# Reading a Minibinder Interface on a Response Regulator

A methionine, clustered with two others on one helix, lends its flexible, oily side chain to the site before us. Nearby lie hydrophobic strand residues and a rim of charges. The target is a response regulator from an unclassified Massilia, and the binder is a helical miniprotein of 70 residues.

Target sequence: MNQPAPAAMVMENEAAKPSVLLIEDNEDGREMMATMLDVYGYPVLQSADGLDGVSLATAHLPQVALVDIGLPGIDGYEVARRLRANPATGAMRLIALTGYGLAEDQRRVLEAGFDMHR

Starting binder sequence: QAEEEFRRLKRRVRERLRPLLFVLLEEEGPDESEEEIEEEVDEYLKEFVENMEVFKERYFRKKEERARKQ

The two are predicted to dock like this:
């Protein structure tokens, strides 16, 4: 007399929280942000440099990537350009953090392909 | 010194969290208005700020553990 497993109502379309890739070279800031995102329930991948970041983005296809501009190796602008140029990653949500908020920085960020909505 | 360093870290993380959380919440609820999403972001960030002592303690504990493993 075993009860069958309950029939789960499968919501095939909306279940998973979007996954996040953090591309940031400062370990302490990256780890604190990843900790908070984990507390909020988001799956998180981490990378410390731009080339590794592009590789992880291409391999895992996260929904959202946060990309610091001042990365070792290729910088964040080049990361965004590469991801936008690759059809597999071209629609990924890309967020840049600029240190200054200057109009010139915003223009460069948008030209590289970042999503810059507030 | 160490307190100032943590304060700078916390500011950087908060600044990065805001736009990131906006995009994440937008992905989760595409029918929500921007105003609704901004309110949710503000609540998440308030929680981050309100729990700062917990994050501060975990942060320095991890640094201490790394130093011991050297």
């Amino acid at each position: 007399m075993n009860q069958p497993a309950p029939a789960a109502m499968v919501m095939e379309n909306e279940a998973a929280k979007p996954s996040v890739l953090l591309i940031e070279d400062n370990e302490d800031g990256r780890e604190m942000m990843a900790t908070m995102l984990d507390v909020y329930g988001y799956p998180v991948l981490q990378s410390a440099d731009g080339l590794d970041g592009v590789s992880l983005a291409t391999a895992h296809l996260p929904q959202v990537a946060l990309v610091d501009i001042g990365l070792p190796g290729i910088d964040g602008y080049e990361v965004a350009r590469r991801l936008r140029a690759n059809p597999a990653t071209g629609a990924m949500r890309l967020i840049a953090l600029t240190g200054y908020g200057l109009a010139e920085d915003q223009r460069r960020v948008l030209e590289a392909g970042f999503d810059m909505h507030r | 010194q160490a307190e100032e360093e943590f304060r700078r870290l916390k500011r950087r993380v908060r600044e990065r969290l805001r736009p990131l959380l906006f995009v994440l919440l937008e992905e989760e609820g595409p029918d929500e208005s921007e105003e609704e999403i901004e309110e949710e972001v503000d609540e998440y960030l308030k929680e981050f700020v309100e729990n700062m002592e917990v994050f501060k303690e975990r942060y320095f504990r991890k640094k201490e553990e790394r130093a011991r493993k050297q």

Every structure and binding effect here is computed, not measured. Each design modifies the baseline, the best binder so far, which at first is the starting sequence.

## Design 1

Binder Leu24 nestles among target Pro18, Val20, Tyr42 and Val64. Would the Leu24Asn variant outcompete the baseline?

Result: No, it is predicted to lose badly. The binder cannot be placed reliably, so its new contacts are unknown. A polar amide probably fits poorly into this greasy patch.

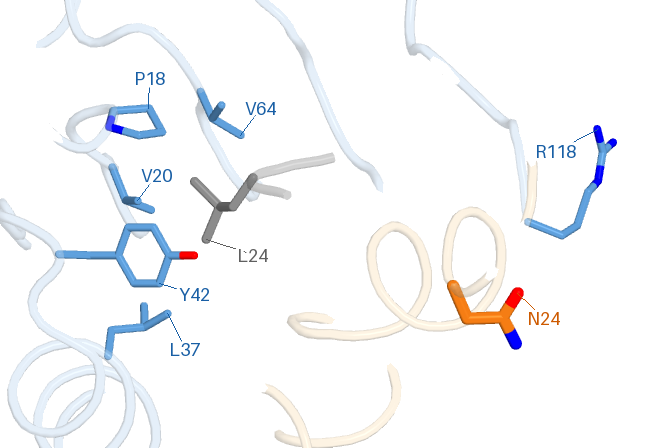
Leu24Asn laid onto the earlier pose, with the old side chain gray, the new one orange, and target residues including Pro18, Val20, Tyr42 and Val64 blue. These views use one predicted model apiece and draw its polar contacts as dashes; a bond that most other predictions lack is treated as absent in the text.

## Design 2

Binder Glu47 only grazes target Tyr40. Suppose we swap in Glu47Ile. Would that be an upgrade?

Result: Yes, a predicted upgrade, and it becomes the baseline. Ile47 rests against that tyrosine, although binder Glu27 leaves target Pro18. A hydrocarbon likely covers the ring better than a carboxylate can.

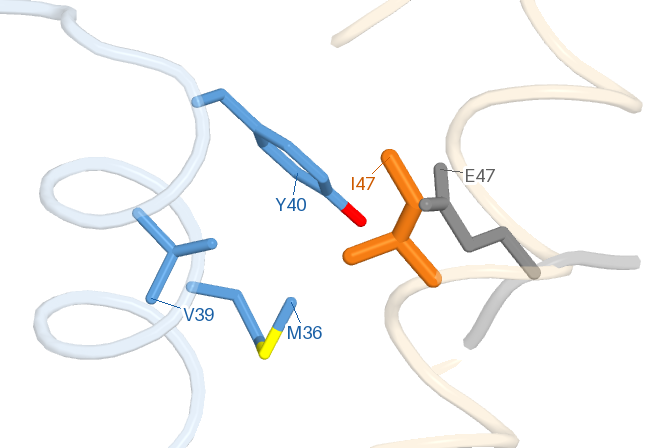
Glu47Ile beside target Met36, Val39 and Tyr40.

## Design 3

Binder Leu20 touches target Leu37 and Leu66, while binder Tyr44 meets target Tyr40 through packing and a backbone hydrogen bond. Is Leu20Ile/Tyr44Ile stronger or weaker than the baseline?

Result: Much weaker, by prediction. Ile20 now meets target Met33, Leu66 and Leu97. Target Tyr40 still touches Ile44 but loses the hydrogen bond, along with binder Leu21 and Ile47. Branching near the backbone may upset the packing at either position.

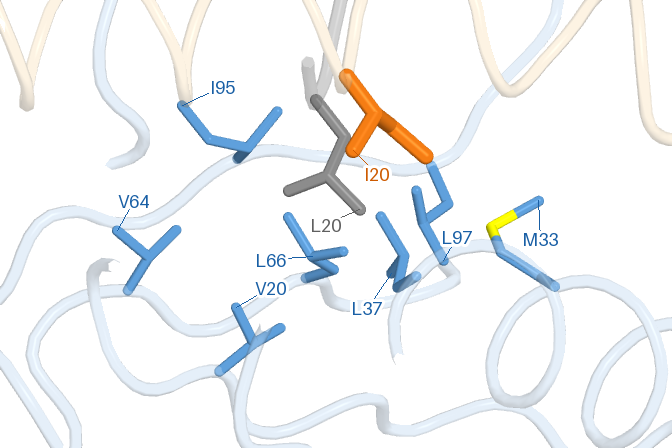
Leu20Ile among target Met33, Leu37, Leu66 and Leu97.

## Design 4

Binder Tyr44 leans on target Tyr40, and binder Phe55 covers target Met32, Thr35 and Met36. Should we worry that Tyr44Lys/Phe55Arg might wreck binding?

Result: No, it is expected to enhance binding, and both substitutions join the baseline. Lys44 preserves the packing and backbone hydrogen bond, while Arg55 retains only Thr35. Elsewhere, binder Lys10, Pro19 and Glu27 pick up target Met32, His117 and Pro18, respectively. Added positive charge may suit the acidic target helix, but neither substitution can claim the credit alone.

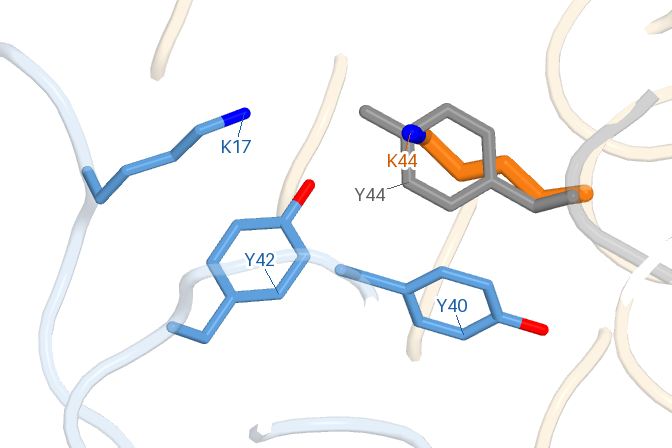
Tyr44Lys with target Lys17, Tyr40 and Tyr42.

## Design 5

Binder Val13 touches target Met32 and Met33, and binder Phe48 touches target Met32 and Met36. Would Val13Arg/Phe48Leu outcompete the baseline?

Result: No, it is predicted to lose by a wide margin. Arg13 keeps only Met32, Leu48 keeps only Met36, and binder Phe6 and Leu9 come away from Met32. Introducing a charge while removing a ring plausibly spoils the cover over the methionines.

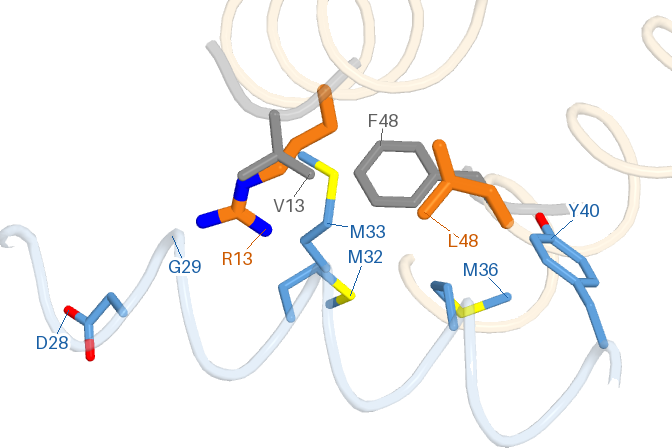
Val13Arg/Phe48Leu around target Met32, Met33 and Met36.

## Design 6

Binder Gln1 has no lasting target contact, whereas binder Arg16 forms a salt bridge with target Glu24 and touches Met33 and Leu97. Would swapping in Gln1Ser/Arg16Asn be an upgrade?

Result: Yes, a computed upgrade, and the pair enters the baseline. Asn16 gives up Glu24 and Met33, keeps Leu97, and hydrogen bonds to the backbone of target Thr98. Ser1 stays free. The short amide's new bond is a plausible explanation, though the substitutions are not tested separately.

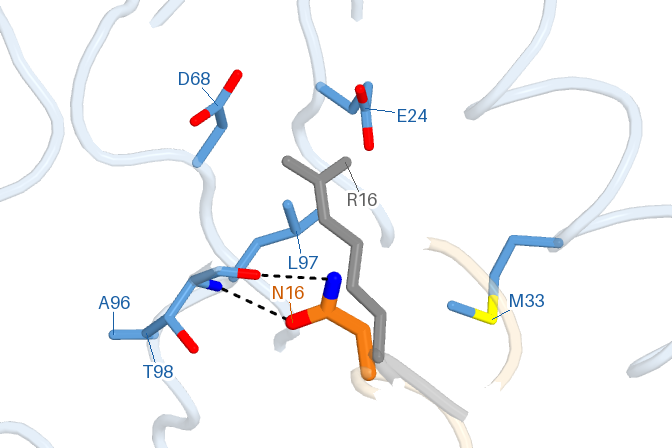
Arg16Asn near target Glu24, Met33, Leu97 and Thr98.

## Design 7

Return to binder Leu24, in the pocket of target Pro18, Val20, Tyr42 and Val64. Does Leu24His make a stronger or weaker binder?

Result: A far weaker one, as modelled. His24 hydrogen bonds to Tyr42 and touches target Lys17 and Pro18, but it abandons the valines, and the binder shifts position. A polar bond apparently cannot repay the lost hydrophobic burial.

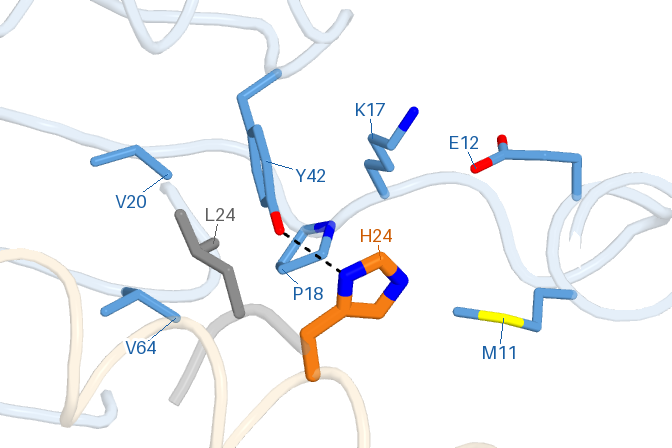
Leu24His with target Lys17, Pro18, Val20, Tyr42 and Val64.

## Design 8

Binder Glu27 touches target Pro18 and pairs with target Arg93, while binder Asn51 lies against target Met36. Should we fear for binding with Glu27Met/Asn51Tyr?

Result: Yes, binding is predicted to worsen sharply. Met27 trades the salt bridge for target Val64, and Tyr51 lies on target Thr35 and Val39 instead of Met36. Binder Asn16 also loses its hydrogen bond. From this pair alone, either the missing charge or the bulky ring could be responsible.

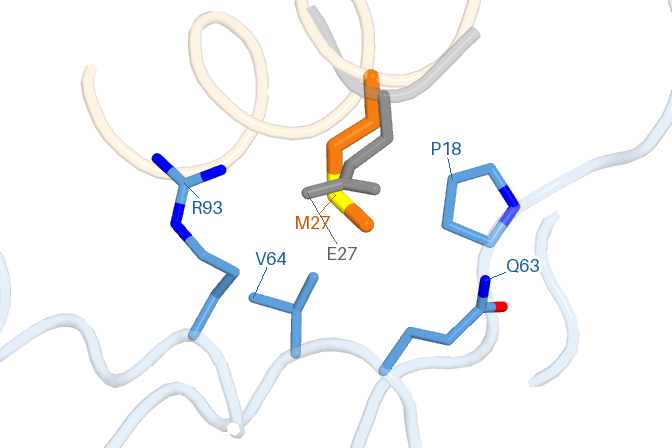
Glu27Met beside target Pro18, Gln63, Val64 and Arg93.

## Design 9

Binder Arg12 forms a salt bridge with target Glu24. Would Arg12Thr outcompete the baseline?

Result: Plausibly not; the predictions look evenly matched, and the baseline stands. Thr12 settles against target Gly99 and Tyr100, perhaps offsetting the lost charge pair.

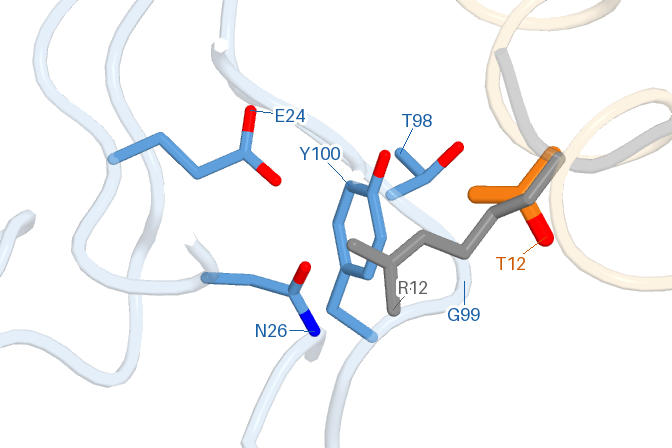
Arg12Thr near target Glu24, Gly99 and Tyr100.

## Design 10

Binder Gly29, in a loop, and Glu34, in the second helix, have no persistent partner on the target. Suppose we introduce Gly29His/Glu34Asp. Is that an upgrade?

Result: No, the prediction is more of a wash, and neither is kept. The new side chains also stay clear of the target, which probably explains the indifference.

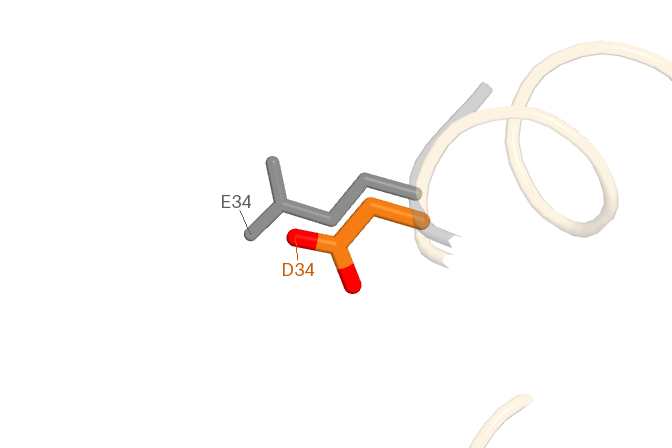
Glu34Asp, with no target residue close enough to draw.

## Design 11

Binder Glu27 still contacts target Pro18 and Arg93. Is Glu27Met alone stronger or weaker than the baseline?

Result: Neither; predicted binding is about on par, so the glutamate stays. Met27 spreads over target Pro18, Gln63, Val64 and Arg93, while binder Val23 and Leu24 lose Val64. The salt bridge seems replaceable, which points to Asn51Tyr, alone or in combination, as the trouble in design 8.

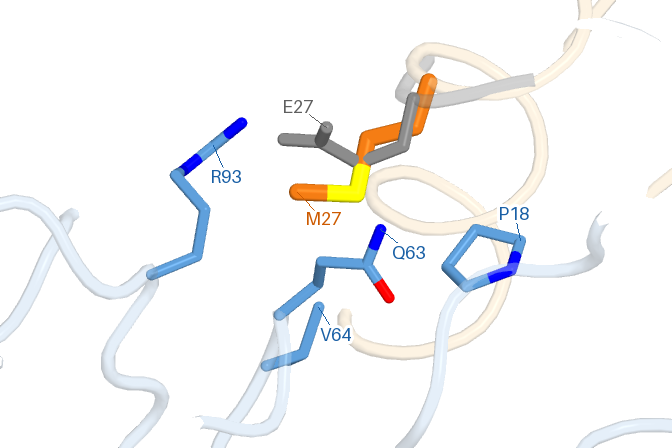
Glu27Met among target Pro18, Gln63, Val64 and Arg93.

## Design 12

Binder Arg12 pairs with target Glu24, and binder Glu15 has no regular target contact. Might Arg12Thr/Glu15His wreck binding?

Result: No, it seems to leave predicted binding alone, and the baseline is unchanged. Thr12 merely brushes target Thr98 and Tyr100, while His15 hydrogen bonds to the former and leans on the latter. New contacts along this loop may be too exposed to add much.

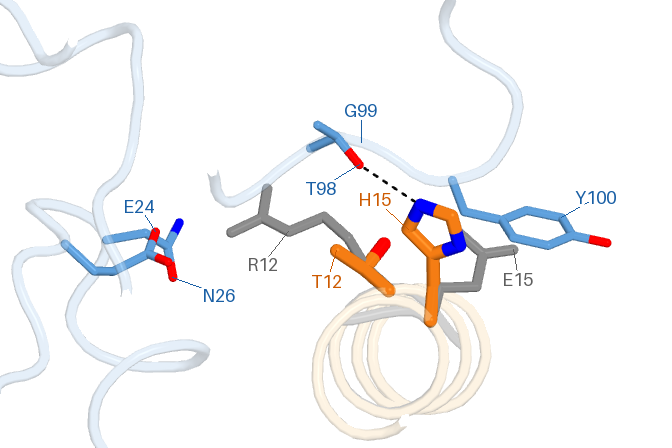
Arg12Thr/Glu15His near target Glu24, Thr98 and Tyr100.

## Design 13

Binder Leu9 lies against target Asp28 and Met32, and binder Tyr59 also touches Asp28. Would Leu9His/Tyr59Ala outcompete the baseline?

Result: No, it is expected to lose heavily. His9 turns to target Tyr100, Ala59 no longer reaches the target, and binder Phe48 slips off Met32. Together, the substitutions probably uncover this end of the target helix.

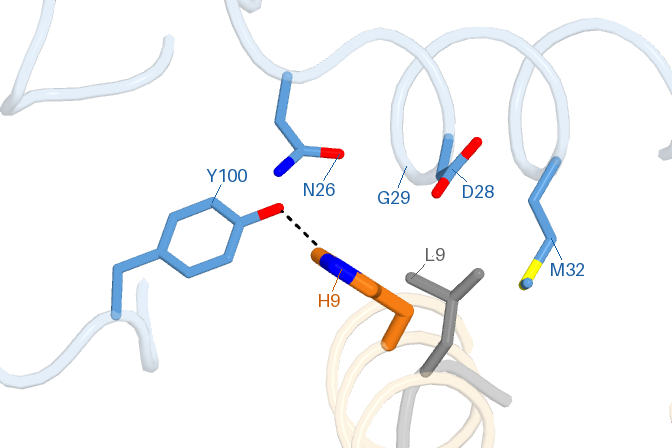
Leu9His with target Asp28, Met32 and Tyr100.

## Design 14

Binder Leu17 touches target Met33, and binder Val23 sits among target Val64, Arg93, Ile95 and His117. Suppose we make Leu17Ile/Val23Glu. Would that be an upgrade?

Result: No, a large predicted downgrade. Ile17 switches to target Leu37. Glu23 gains a salt bridge to Arg93 and a hydrogen bond to His117 but leaves Val64 and Ile95. Stripping water from a carboxylate may cost more than those bonds return, though Ile17 could share the blame.

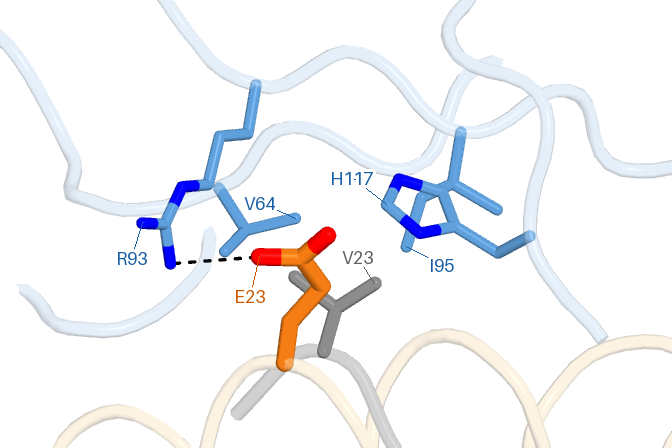
Val23Glu among target Val64, Arg93, Ile95 and His117.

## Design 15

Binder Val13 meets target Met32 and Met33, while binder Asn16 touches target Leu97 and bonds to the Thr98 backbone. Is Val13Trp/Asn16Leu stronger or weaker than the baseline?

Result: Far weaker, as computed. Trp13 keeps the methionines and adds target Gly29, while Leu16 keeps Leu97 without the hydrogen bond. Binder Leu9 loses target Asp28 and Met32, as in design 5, suggesting that a large residue at position 13 props the helices apart.

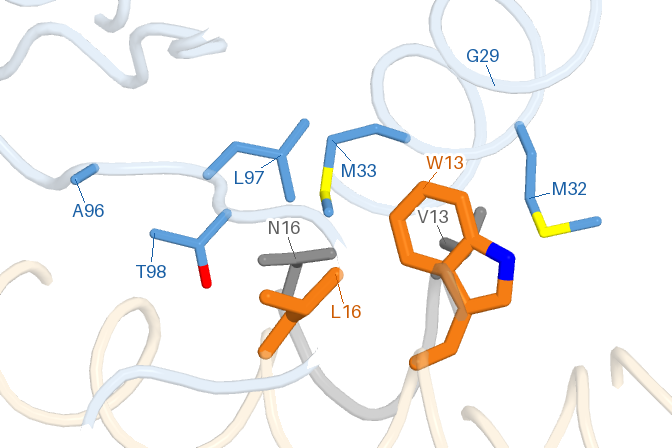
Val13Trp/Asn16Leu with target Gly29, Met32, Met33, Leu97 and Thr98.

## Design 16

Binder Val23 and Leu24 together cover a target patch that includes Pro18, Val20, Val64 and Ile95. Should Val23Leu/Leu24Phe worry us?

Result: Yes, binding is predicted to worsen greatly. Leu23 touches only target Arg93, Phe24 loses Pro18, and binder Val13 lifts off its methionines. Both replacements are hydrophobic, so excess bulk is the likely problem.

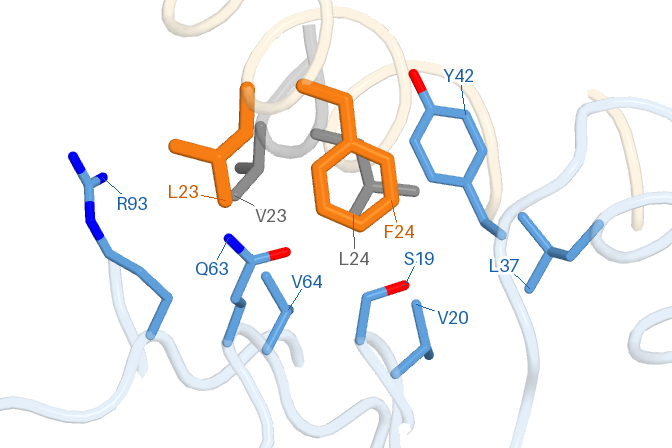
Val23Leu/Leu24Phe beside target Val20, Tyr42, Val64 and Arg93.

## Design 17

Consider an isomer of binder Leu24, which contacts target Pro18, Val20, Tyr42 and Val64. Would Leu24Ile outcompete the baseline?

Result: No, it is predicted to lose, though less severely than asparagine or histidine here. Ile24 holds only Val20 and Tyr42, and binder Glu28 loses its salt bridge to target Lys17. The pocket seems sensitive even to where a side chain branches.

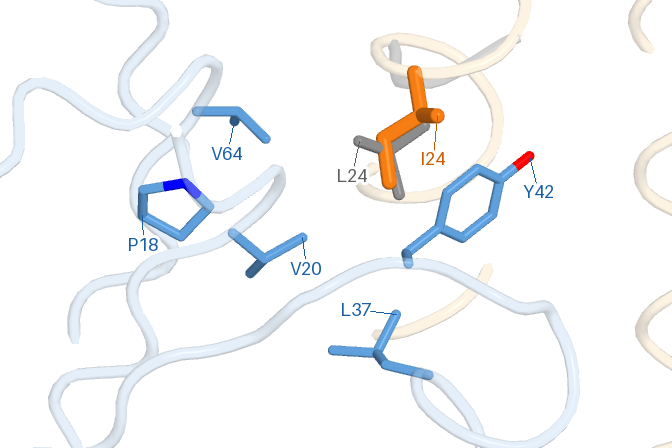
Leu24Ile among target Pro18, Val20, Tyr42 and Val64.

## Design 18

Binder Glu27 rests on target Pro18 and pairs with target Arg93. Suppose we reverse its charge with Glu27Arg. Is that an upgrade?

Result: No, it is computed to be a wash and is not carried forward. Arg27 loses the salt bridge but touches target Pro18 and Gln63. As with methionine, a long side chain reaching the proline appears sufficient.

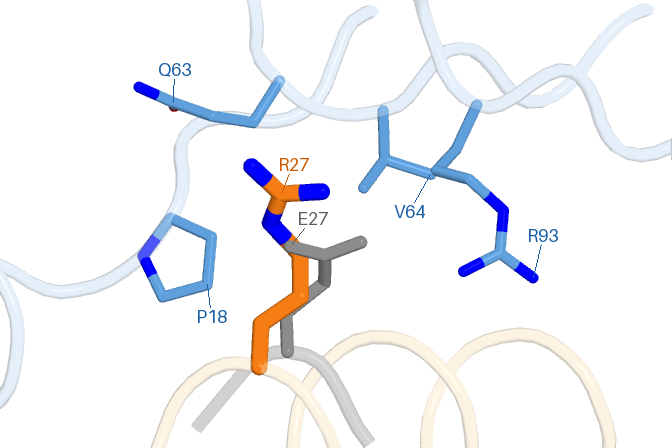
Glu27Arg near target Pro18, Gln63 and Arg93.

## Design 19

Binder Lys44 holds target Tyr40 by packing and a backbone hydrogen bond, and binder Lys63 pairs with target Asp28. Could Lys44His/Lys63Glu wreck binding?

Result: No, predicted binding hardly moves, and the baseline stands. His44 preserves the tyrosine contacts. Glu63 brings a like charge near Asp28, but binder Lys62 takes up the salt bridge, which may cushion the change.

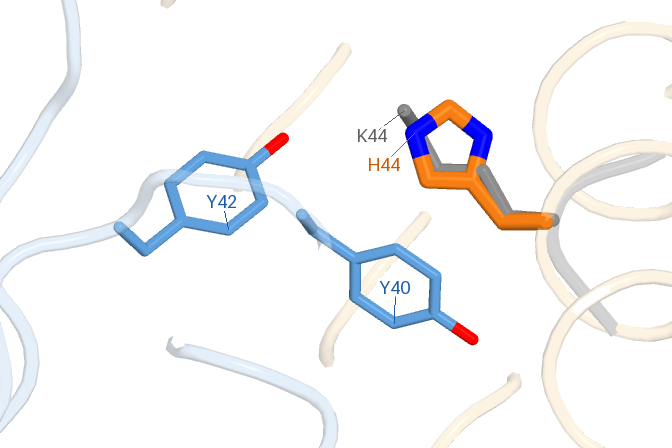
Lys44His beside target Tyr40 and Tyr42.

## What this target wants

The best overall is design 6, which carries Gln1Ser/Arg16Asn/Tyr44Lys/Glu47Ile/Phe55Arg. It is predicted to bind far better than the start, with a confidently modelled interface.

Final binder sequence: SAEEEFRRLKRRVRENLRPLLFVLLEEEGPDESEEEIEEEVDEKLKIFVENMEVRKERYFRKKEERARKQ

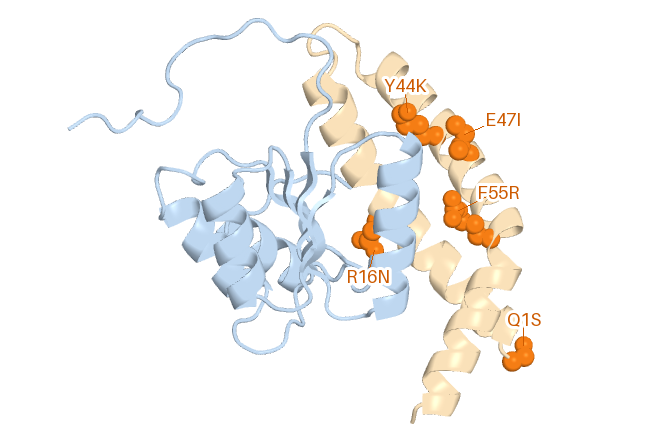
The final complex, with the target pale blue, the binder pale orange, and side chains that differ from the start as orange spheres.

The predictions favor closely fitted hydrophobic side chains along the binder's first helix. Leu24 is the clearest case, since even its isomer falls short. Paired substitutions suggest, less directly, keeping binder Leu9, a small Val13 and Phe48 over the target methionines, with Leu17, Leu20 and Val23 continuing the oily stripe.

Around that core, they favor a hydrophobic binder Ile47 against target Tyr40 and, probably, binder Asn16 bonding to the target backbone. Lys44 and Arg55 are favored as a pair, although histidine also appears acceptable at 44. Binder positions 12, 27 and 63 can give up their salt bridges with little predicted effect.

The things to avoid are polar or oversized side chains in the core, and probably a bulky ring at binder position 51. Where a new hydrogen bond or salt bridge comes at the price of core packing, the predictions favor keeping the packing.